User: The target is peptidyl-prolyl cis-trans isomerase from a Planctomycetaceae bacterium.

Target sequence: MTESTTKTIDFGDCVQIHYTSKSLEGSIIETSARRDPFEFIVGADDVVPGLSKGLIGLSQGDKHSLAIPADQAFGKHNPDLIQSVSRLFVRQNVQAGDQLIAEVEGAPLDVWVQKVFEDEVQLDANHPLAGETLLIDIEIVHVESAEAAQTG

Starting antibody Fv: VH: QVQLVQSGAEVKKPGSSVKVSCKASGGTFSNSVISWVRQAPGQGLEWMGWIDPSSGDTNYAQKFQGRVIITADESSNTAYMELNSLKSEDTAVYYCAKWEKYNRRRFVKHKPEYNDIWGQGTMVTVSS VL: DIVLTQTPLSLPVSLGDQASISCRSSQSVLDFDGSTLLHWYLQKPGQSPKLLIYKVSNRASGVPDRFSGSGSGTDFTLKISRVEAEDLGVYFCSQRNLLMIRTFGAGTKLELK

Folding the sequences together gives this model.
Amino acid sequence: MTESTTKTIDFGDCVQIHYTSKSLEGSIIETSARRDPFEFIVGADDVVPGLSKGLIGLSQGDKHSLAIPADQAFGKHNPDLIQSVSRLFVRQNVQAGDQLIAEVEGAPLDVWVQKVFEDEVQLDANHPLAGETLLIDIEIVHVESAEAAQTG
Amino acid sequence: QVQLVQSGAEVKKPGSSVKVSCKASGGTFSNSVISWVRQAPGQGLEWMGWIDPSSGDTNYAQKFQGRVIITADESSNTAYMELNSLKSEDTAVYYCAKWEKYNRRRFVKHKPEYNDIWGQGTMVTVSS
Amino acid sequence: DIVLTQTPLSLPVSLGDQASISCRSSQSVLDFDGSTLLHWYLQKPGQSPKLLIYKVSNRASGVPDRFSGSGSGTDFTLKISRVEAEDLGVYFCSQRNLLMIRTFGAGTKLELK
């Protein structure tokens, strides 16, 4: 690429990407393939830092693959986010690996069944990718500089 | 901001069913849990159940298990509570309440506010 | 099943009085961080309930500092340091288990003498 007027991504830019995220085993975790592109501000606090860092210097139309280590993605698995509830409050067909909704820190959160016991069910409120390296294939659909985003 | 607008008052006969709607205005049901709570005249609040509109998962209070059906249509931002086999004891104001979930999809760490938002209530009167 | 017992059921006051409302839970329910999932709602006349206090002592957004909550274990108290006319209505304590099964107390009506 011979650079001319092509914008390169920097912190604070608004980007739209298509992506496919995968586990280390190669299983697809999530894809935007049949949905609108994912739009976010590069470097925003609510976006995992490894994704923002991985986009710096790329341009619209670029395709890129990232391996994001856990400390730049969803963090380490936290054993304090594992708690048990009475089996009486859970549907009878529950199995390990099922997703449920629980209240965590005063708000509803998707949690996963870690173990099913006779009288209780152990729930894990960690992100399913906590402790994992995130593999992600990315296509840059659109780049809008922070300055160009101002309209007034 | 986000408001929950419920369907209008209903008068029903014993043995019939009622379906109350709850629509989000100025926002979306995306990434939320929707609860239904009722209040008989002069009485306290009684939780009926909740739904996660994105998955369709529900949890019903034991008292209403088998009589209540809670559904949601995410595309129209509308939730529904249907109560079957109505009795005079089911005369109450029925409220929906919306509570935003954490959303950790798409590389996002959004912590919602500690607050649920309640609809205006729907009076359902069961009389012969 | 959790039972919440509120006392008193009716609390007549004059404006400017201090008010105190008790809630006893049949069991303690904790969040993942060890905090207690006991909340207070206010339902003003003709209105739907609104969250007042969450997790025992935290005021919801926009709630004046004359409202305070306290307690531990199974015994909880809501206090209003100086009752104003806008505080009249029915106060409910509420508890959710981790699967968001909710229980409400019977309510305490705060009303003018």
């Amino acid at each position: 690429m011979t650079e001319s007027t092509t914008k390169t991504i920097d912190f604070g830019d608004c980007v739209q990407i298509h992506y496919t995220s995968k586990s280390l085993e190669g299983s697809i975790i999530e894809t935007s393939a049949r949905r609108d592109p994912f739009e976010f501000i590069v470097g925003a606090d609510d976006v995992v830092p490894g994704l923002s860092k991985g986009l710096i210097g790329l341009s619209q139309g670029d395709k890129h693959s990232l391996a994001i280590p856990a400390d730049q993605a969803f963090g380490k698995h936290n054993p304090d986010l594992i708690q048990s509830v009475s089996r009486l409050f859970v549907r009878q067909n529950v199995q390990a690996g099922d997703q449920l909704i629980a209240e965590v820190e005063g708000a509803p959160l998707d949690v996963w069944v870690q173990k099913v016991f006779e009288d209780e069910v152990q729930l894990d409120a960690n992100h399913p990718l906590a402790g994992e390296t995130l593999l992600i294939d990315i296509e840059i659909v659109h780049v809008e500089s922070a300055e160009a985003a101002q309209t007034g | 901001q986000v408001q929950l607008v419920q369907s209008g008052a209903e008068v029903k006969k014993p043995g019939s069913s009622v379906k109350v709607s709850c629509k989000a205005s100025g926002g979306t049901f995306s990434n939320s849990v929707i609860s239904w709570v009722r209040q008989a005249p002069g009485q306290g609040l009684e939780w009926m159940g909740w739904i996660d509109p994105s998955s369709g998962d529900t949890n019903y209070a034991q008292k209403f298990q088998g009589r209540v059906i809670i559904t949601a249509d995410e595309s129209s931002n509308t939730a529904y509570m249907e109560l079957n086999s109505l009795k005079s004891e089911d005369t109450a104001v029925y409220y929906c309440a919306k509570w935003e979930k954490y959303n950790r999809r798409r590389f996002v760490k959004h912590k919602p506010e500690y607050n649920d938002i309640w609809g205006q209530g729907t009076m359902v009167t069961v009389s012969s | 099943d959790i039972v919440l017992t509120q006392t008193p059921l009716s609390l007549p006051v004059s404006l400017g009085d201090q008010a105190s409302i008790s809630c006893r839970s049949s069991q303690s329910v904790l969040d993942f961080d060890g905090s207690t999932l006991l909340h207070w709602y206010l339902q003003k006349p003709g209105q739907s309930p609104k969250l007042l206090i969450y997790k025992v002592s935290n005021r919801a957004s926009g709630v004046p500092d004359r409202f305070s909550g306290s307690g531990s274990g199974t015994d909880f108290t809501l206090k209003i340091s100086r009752v104003e006319a806008e505080d009249l209505g029915v106060y409910f304590c509420s508890q959710r288990n981790l699967l968001m099964i909710r229980t409400f107390g019977a309510g305490t009506k705060l009303e003018l003498k």

Advisor: All structures and binding outcomes here come from computed models of the complex, not from measurements.

User: Numbering runs sequentially along each chain, with H: for heavy, L: for light and no prefix for the target. The first variant combines R to P at position H:106 with F to I at position L:32. The arginine touches F38 near R35; the phenylalanine contacts L81, I82, Q83, V104 and A125. What happens?

Advisor: Predicted binding is reduced. H:P106 rests against S21, E30 and L129, while L:I32 keeps only L81 and Q83. Lost hydrophobic packing may be responsible, though this pair cannot separate the mutations.

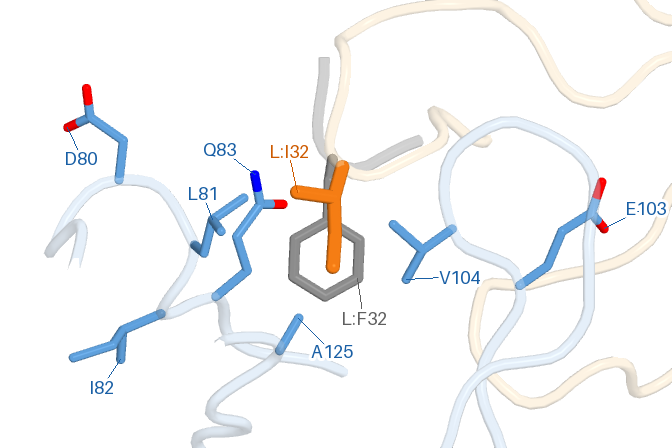
F to I at position L:32 near L81 and Q83, with the old side chain gray, the new orange and target residues blue. Throughout, dashed lines are the polar contacts of just the one model drawn; the text goes by what most predictions agree on, which may be fewer bonds.

User: What about V to G at position H:33 with Y to I at position H:102? The valine touches P108. The tyrosine lies against A107 and L109, hydrogen-bonds to E105 and pairs backbones with P108.

Advisor: This comes out far behind in the prediction, with no reliable binding arrangement. Shrinking both side chains may remove support around P108.

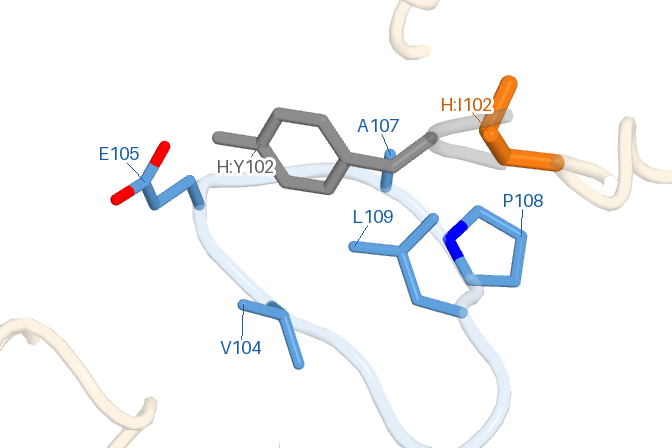
Y to I at position H:102, beside A107, P108 and L109.

User: And R to P at position H:106 alone, replacing the arginine beside F38?

Advisor: Predicted binding is essentially unchanged. Proline touches E30, and H:F107 loses L134, so gains and losses may cancel. This points to the light-chain mutation as the first variant's problem.

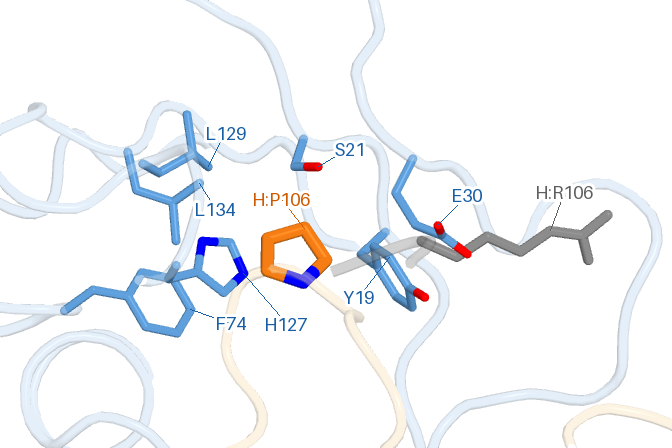
R to P at position H:106 near S21 and E30, with the old binder overlaid on the new pose.

User: H:K109 makes a backbone hydrogen bond with D46. How does K to R at position H:109 fare?

Advisor: It comes out level in the prediction. Arginine adds contact with V48 but preserves the charge and backbone bond, probably explaining the similarity.

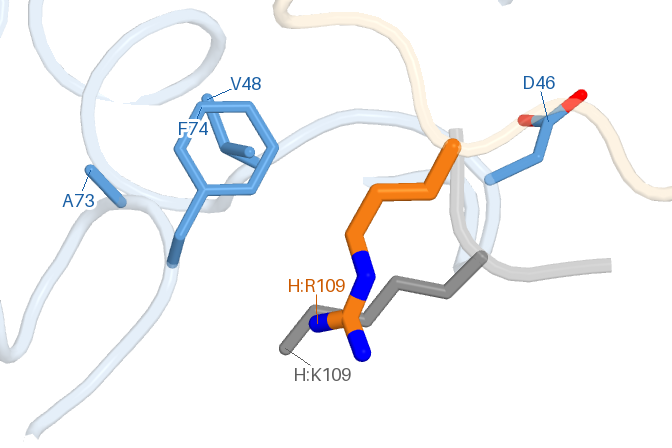
K to R at position H:109, near D46 and V48.

User: Consider Y to H at position H:102 with R to G at position H:104. The tyrosine lies along A107 to L109; the arginine contacts L109, A125 and H127.

Advisor: Predicted binding holds steady. Histidine retains the packing and P108 backbone bond, and hydrogen-bonds to V104's backbone. Glycine makes no lasting contact, but H:R106's backbone picks up H127, possibly compensating.

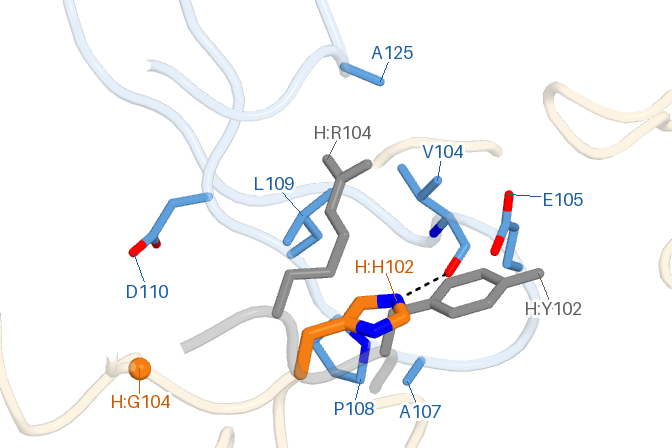
Y to H at position H:102 and R to G at position H:104, near P108, L109 and A125.

User: Suppose R to K at position H:104 accompanies L to F at position L:98. That arginine engages L109, A125 and H127; the leucine touches V85 and pairs backbones with E103.

Advisor: The variant comes out behind in the prediction, its placement too uncertain to read contacts. Phenylalanine might crowd the backbone pairing, but neither mutation is isolated.

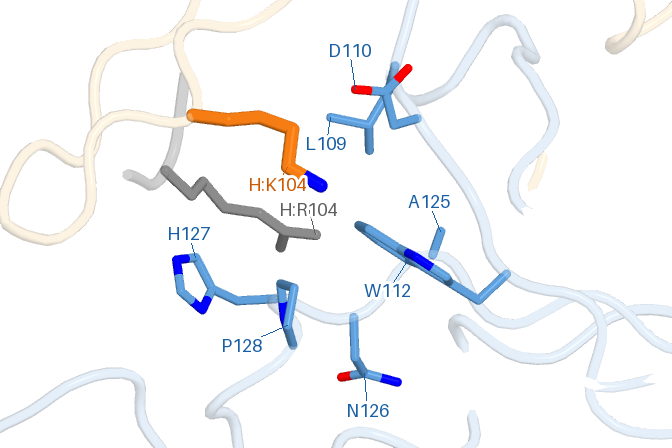
R to K at position H:104, near L109, A125 and H127.

User: How about W to H at position H:99 with F to Y at position L:32? Tryptophan covers E103 and G106 to P108, and phenylalanine occupies the patch around L81 and V104.

Advisor: Predicted binding is reduced, and no dependable complex emerges. A smaller ring or a hydroxyl in a hydrophobic patch could each be costly.

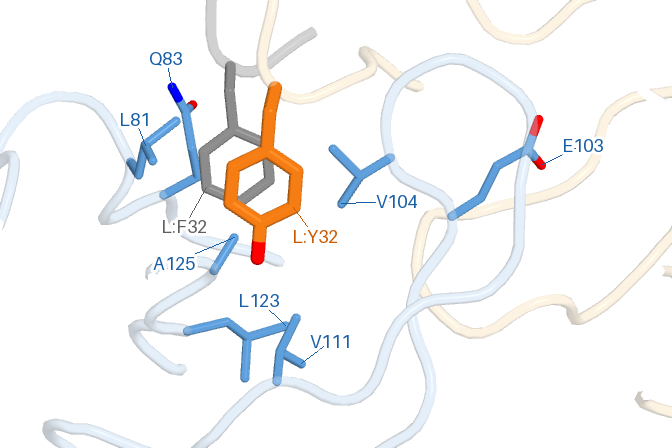
F to Y at position L:32, near L81, V104 and A125.

User: What does R to S at position H:106 do, given the arginine's place by F38 and R35?

Advisor: It leaves predicted binding about the same. Serine hydrogen-bonds to S21 and E30, while H:F107 loses packing against V48 and L134, perhaps offsetting the gain.

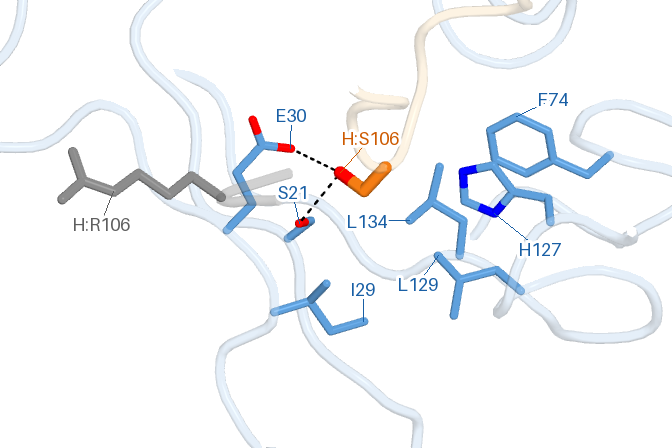
R to S at position H:106 near S21 and E30, with the old binder overlaid on the new pose.

User: And L to Q at position L:98, where leucine meets V85 and E103's backbone?

Advisor: Glutamine comes out behind in the prediction. It keeps both contacts and adds a hydrogen bond to Q83, while H:R104 loses its backbone bond to H127. Stripping water from an amide beside V85 may cost more than the new bond returns.

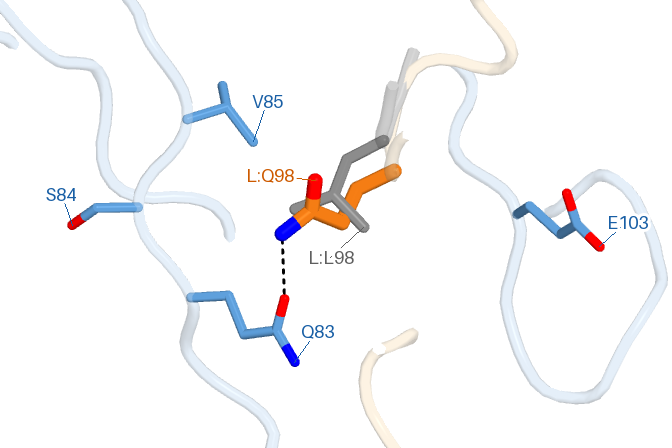
L to Q at position L:98, near Q83, V85 and E103.

User: Take V to Y at position H:108 with R to D at position L:96. Valine touches F38 and D46; arginine forms a salt bridge with E103.

Advisor: Predicted binding is improved, and both mutations enter the parent sequence. H:Y108 lies against F38 and V47, while L:D96 sits near the similarly charged E103. Aromatic packing may outweigh that apparent repulsion, but neither mutation can be credited alone.

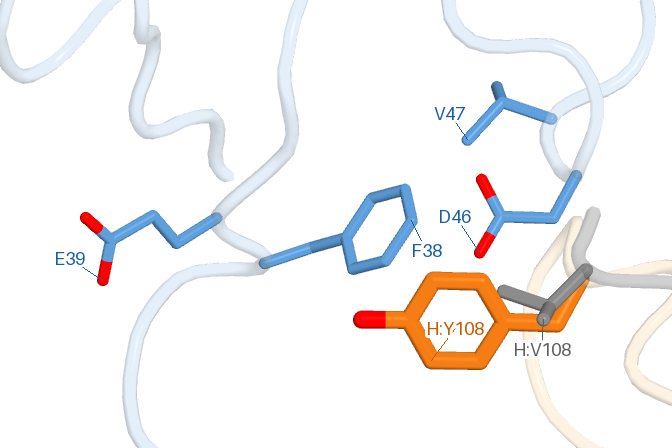
V to Y at position H:108, near F38, D46 and V47.

User: On that parent sequence, what about L to K at position L:37 with M to T at position L:100? Both old residues touch E103, and methionine also reaches A102 and P108.

Advisor: Predicted binding is sharply reduced, with no trustworthy docking. Losing nonpolar packing around E103 is a plausible cause, even though lysine offers an opposite charge.

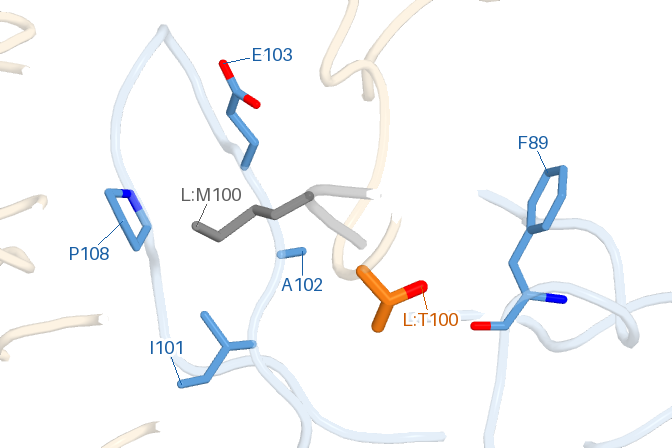
M to T at position L:100 near E103 and P108, with the variant overlaid on the earlier design's pose.

User: How does F to I at position L:32 fare alone? The ring still contacts L81, I82, Q83, V104 and A125.

Advisor: It comes out behind in the prediction. Isoleucine gains a backbone bond to Q83 and keeps most contacts, but loses I82. The broad, flat phenylalanine probably fills this patch better.

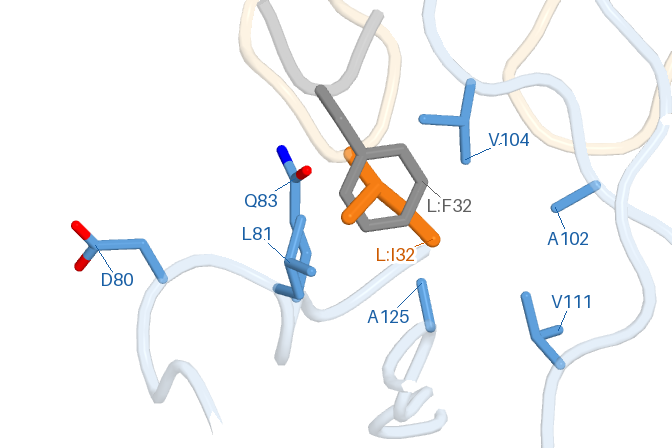
F to I at position L:32, near L81, Q83 and V104.

User: What about K to Q at position H:109, where lysine pairs backbones with D46?

Advisor: Predicted binding is greatly improved, making this the parent sequence. Glutamine keeps the bond and touches H127; H:R105 gains F38 and a backbone bond to H127. Since arginine made no difference earlier, removing positive charge may help this very basic loop settle.

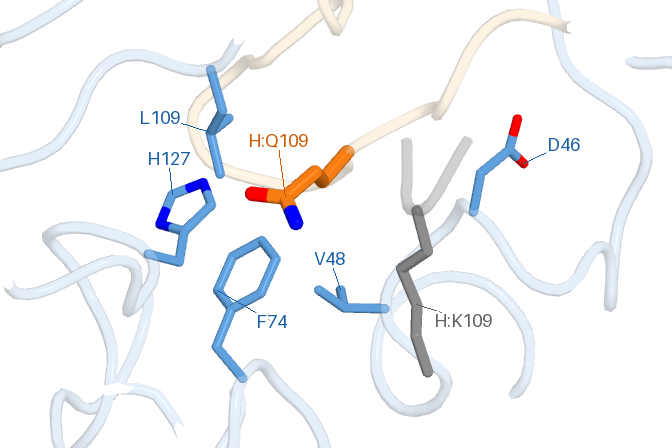
K to Q at position H:109, near D46 and H127.

User: H:R106 now hydrogen-bonds to S21 and touches I29, E30 and L129. What does R to P at position H:106 do here?

Advisor: It comes out far ahead in the prediction and is carried forward. Proline sits against S21 and E30, H:R105 gains a salt bridge with E30, and H:F107 reaches I17. Proline was neutral before, so its rigidity may help only in the altered loop.

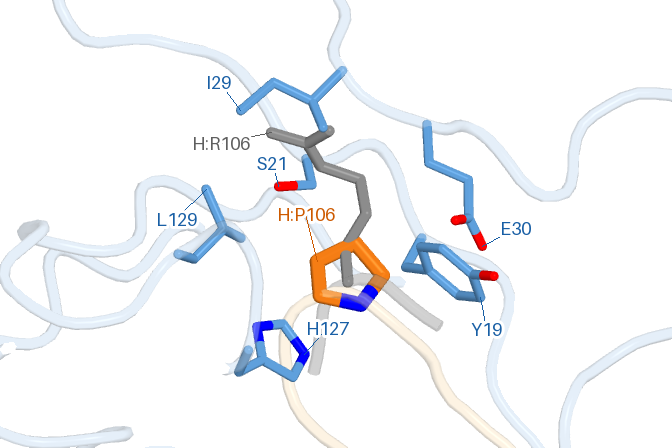
R to P at position H:106, near S21, I29 and E30.

User: And P to H at position H:106, replacing that proline against S21 and E30?

Advisor: Predicted binding is reduced. Histidine hydrogen-bonds to S21, bonds to E30 through its backbone and adds I29 and L129. These contacts do not explain the drop; lost rigidity might.

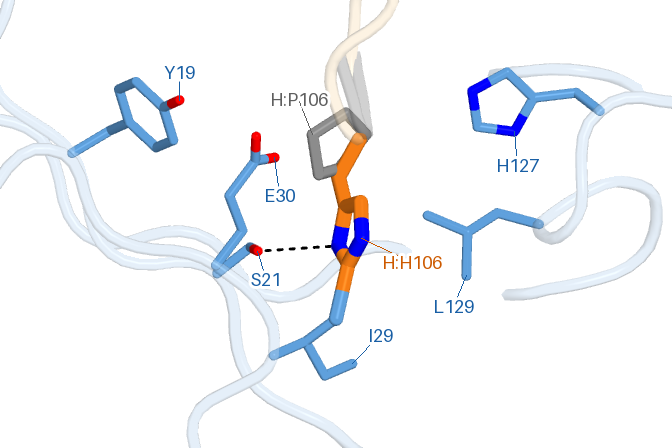
P to H at position H:106, near S21, E30 and L129.

User: H:N103 only grazes F38. What follows from N to E at position H:103?

Advisor: Predicted binding is effectively unchanged, and asparagine stays. Glutamate also just brushes F38, suggesting a peripheral position.

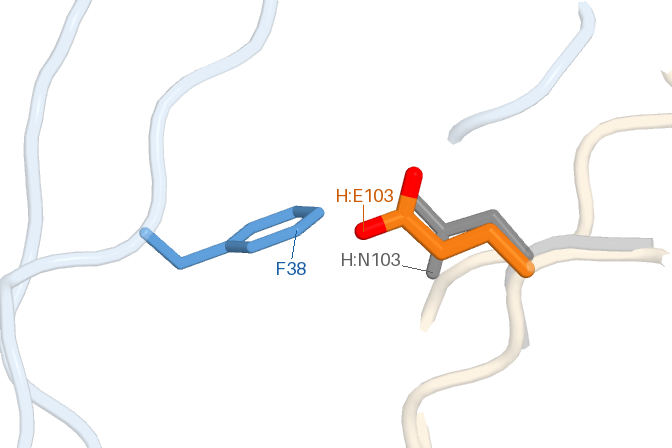
N to E at position H:103, near F38.

User: How about Y to K at position H:102? Tyrosine lies against V104, A107, P108 and L109, hydrogen-bonding to the V104 and P108 backbones.

Advisor: Lysine comes out far behind in the prediction. It keeps both bonds and adds a salt bridge with E105, but loses packing on V104 and P108, while H:R105 and H:Q109 lose H127. With histidine tolerated earlier, a ring seems important here.

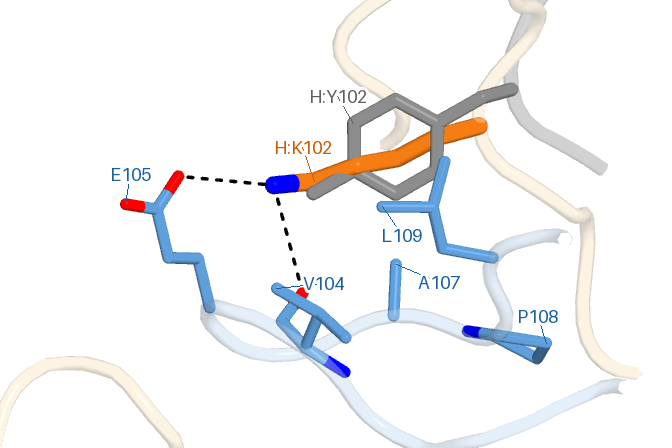
Y to K at position H:102, near V104, E105 and P108.

User: Which design is best overall?

Advisor: The one combining R to P at position H:106, V to Y at position H:108, K to Q at position H:109 and R to D at position L:96. Its interface is confidently modelled, and predicted binding is greatly improved over the start.

Final sequence: VH: QVQLVQSGAEVKKPGSSVKVSCKASGGTFSNSVISWVRQAPGQGLEWMGWIDPSSGDTNYAQKFQGRVIITADESSNTAYMELNSLKSEDTAVYYCAKWEKYNRRPFYQHKPEYNDIWGQGTMVTVSS VL: DIVLTQTPLSLPVSLGDQASISCRSSQSVLDFDGSTLLHWYLQKPGQSPKLLIYKVSNRASGVPDRFSGSGSGTDFTLKISRVEAEDLGVYFCSQDNLLMIRTFGAGTKLELK

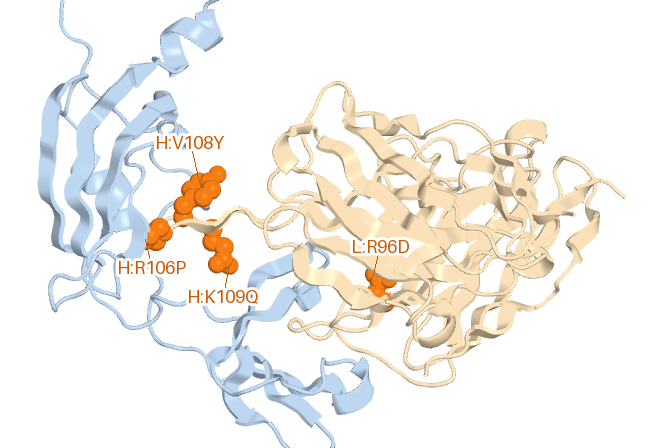
The final complex, with the target pale blue, the binder pale orange and mutated side chains as orange spheres.

User: What does this target want from a binder?

Advisor: The predictions favor a heavy-chain CDR3 that sets H:F107 among I17, Y19, F38, F40, L51 and I136, with aromatic H:Y108 alongside, although that tyrosine's contribution is never separated from L:D96's. They prefer neutral glutamine at H:109 and, in that setting, proline at H:106, with H:R105 reaching E30.

They also favor a ring at H:102 along P108, phenylalanine at L:32 by L81, and leucine at L:98 against V85. Paired mutations suggest, less firmly, keeping the packing from H:V33, H:W99, L:L37 and L:M100. The main thing to avoid is trading ring or hydrophobic packing for an extra hydrogen bond or salt bridge, which reduces predicted binding at both L:98 and H:102.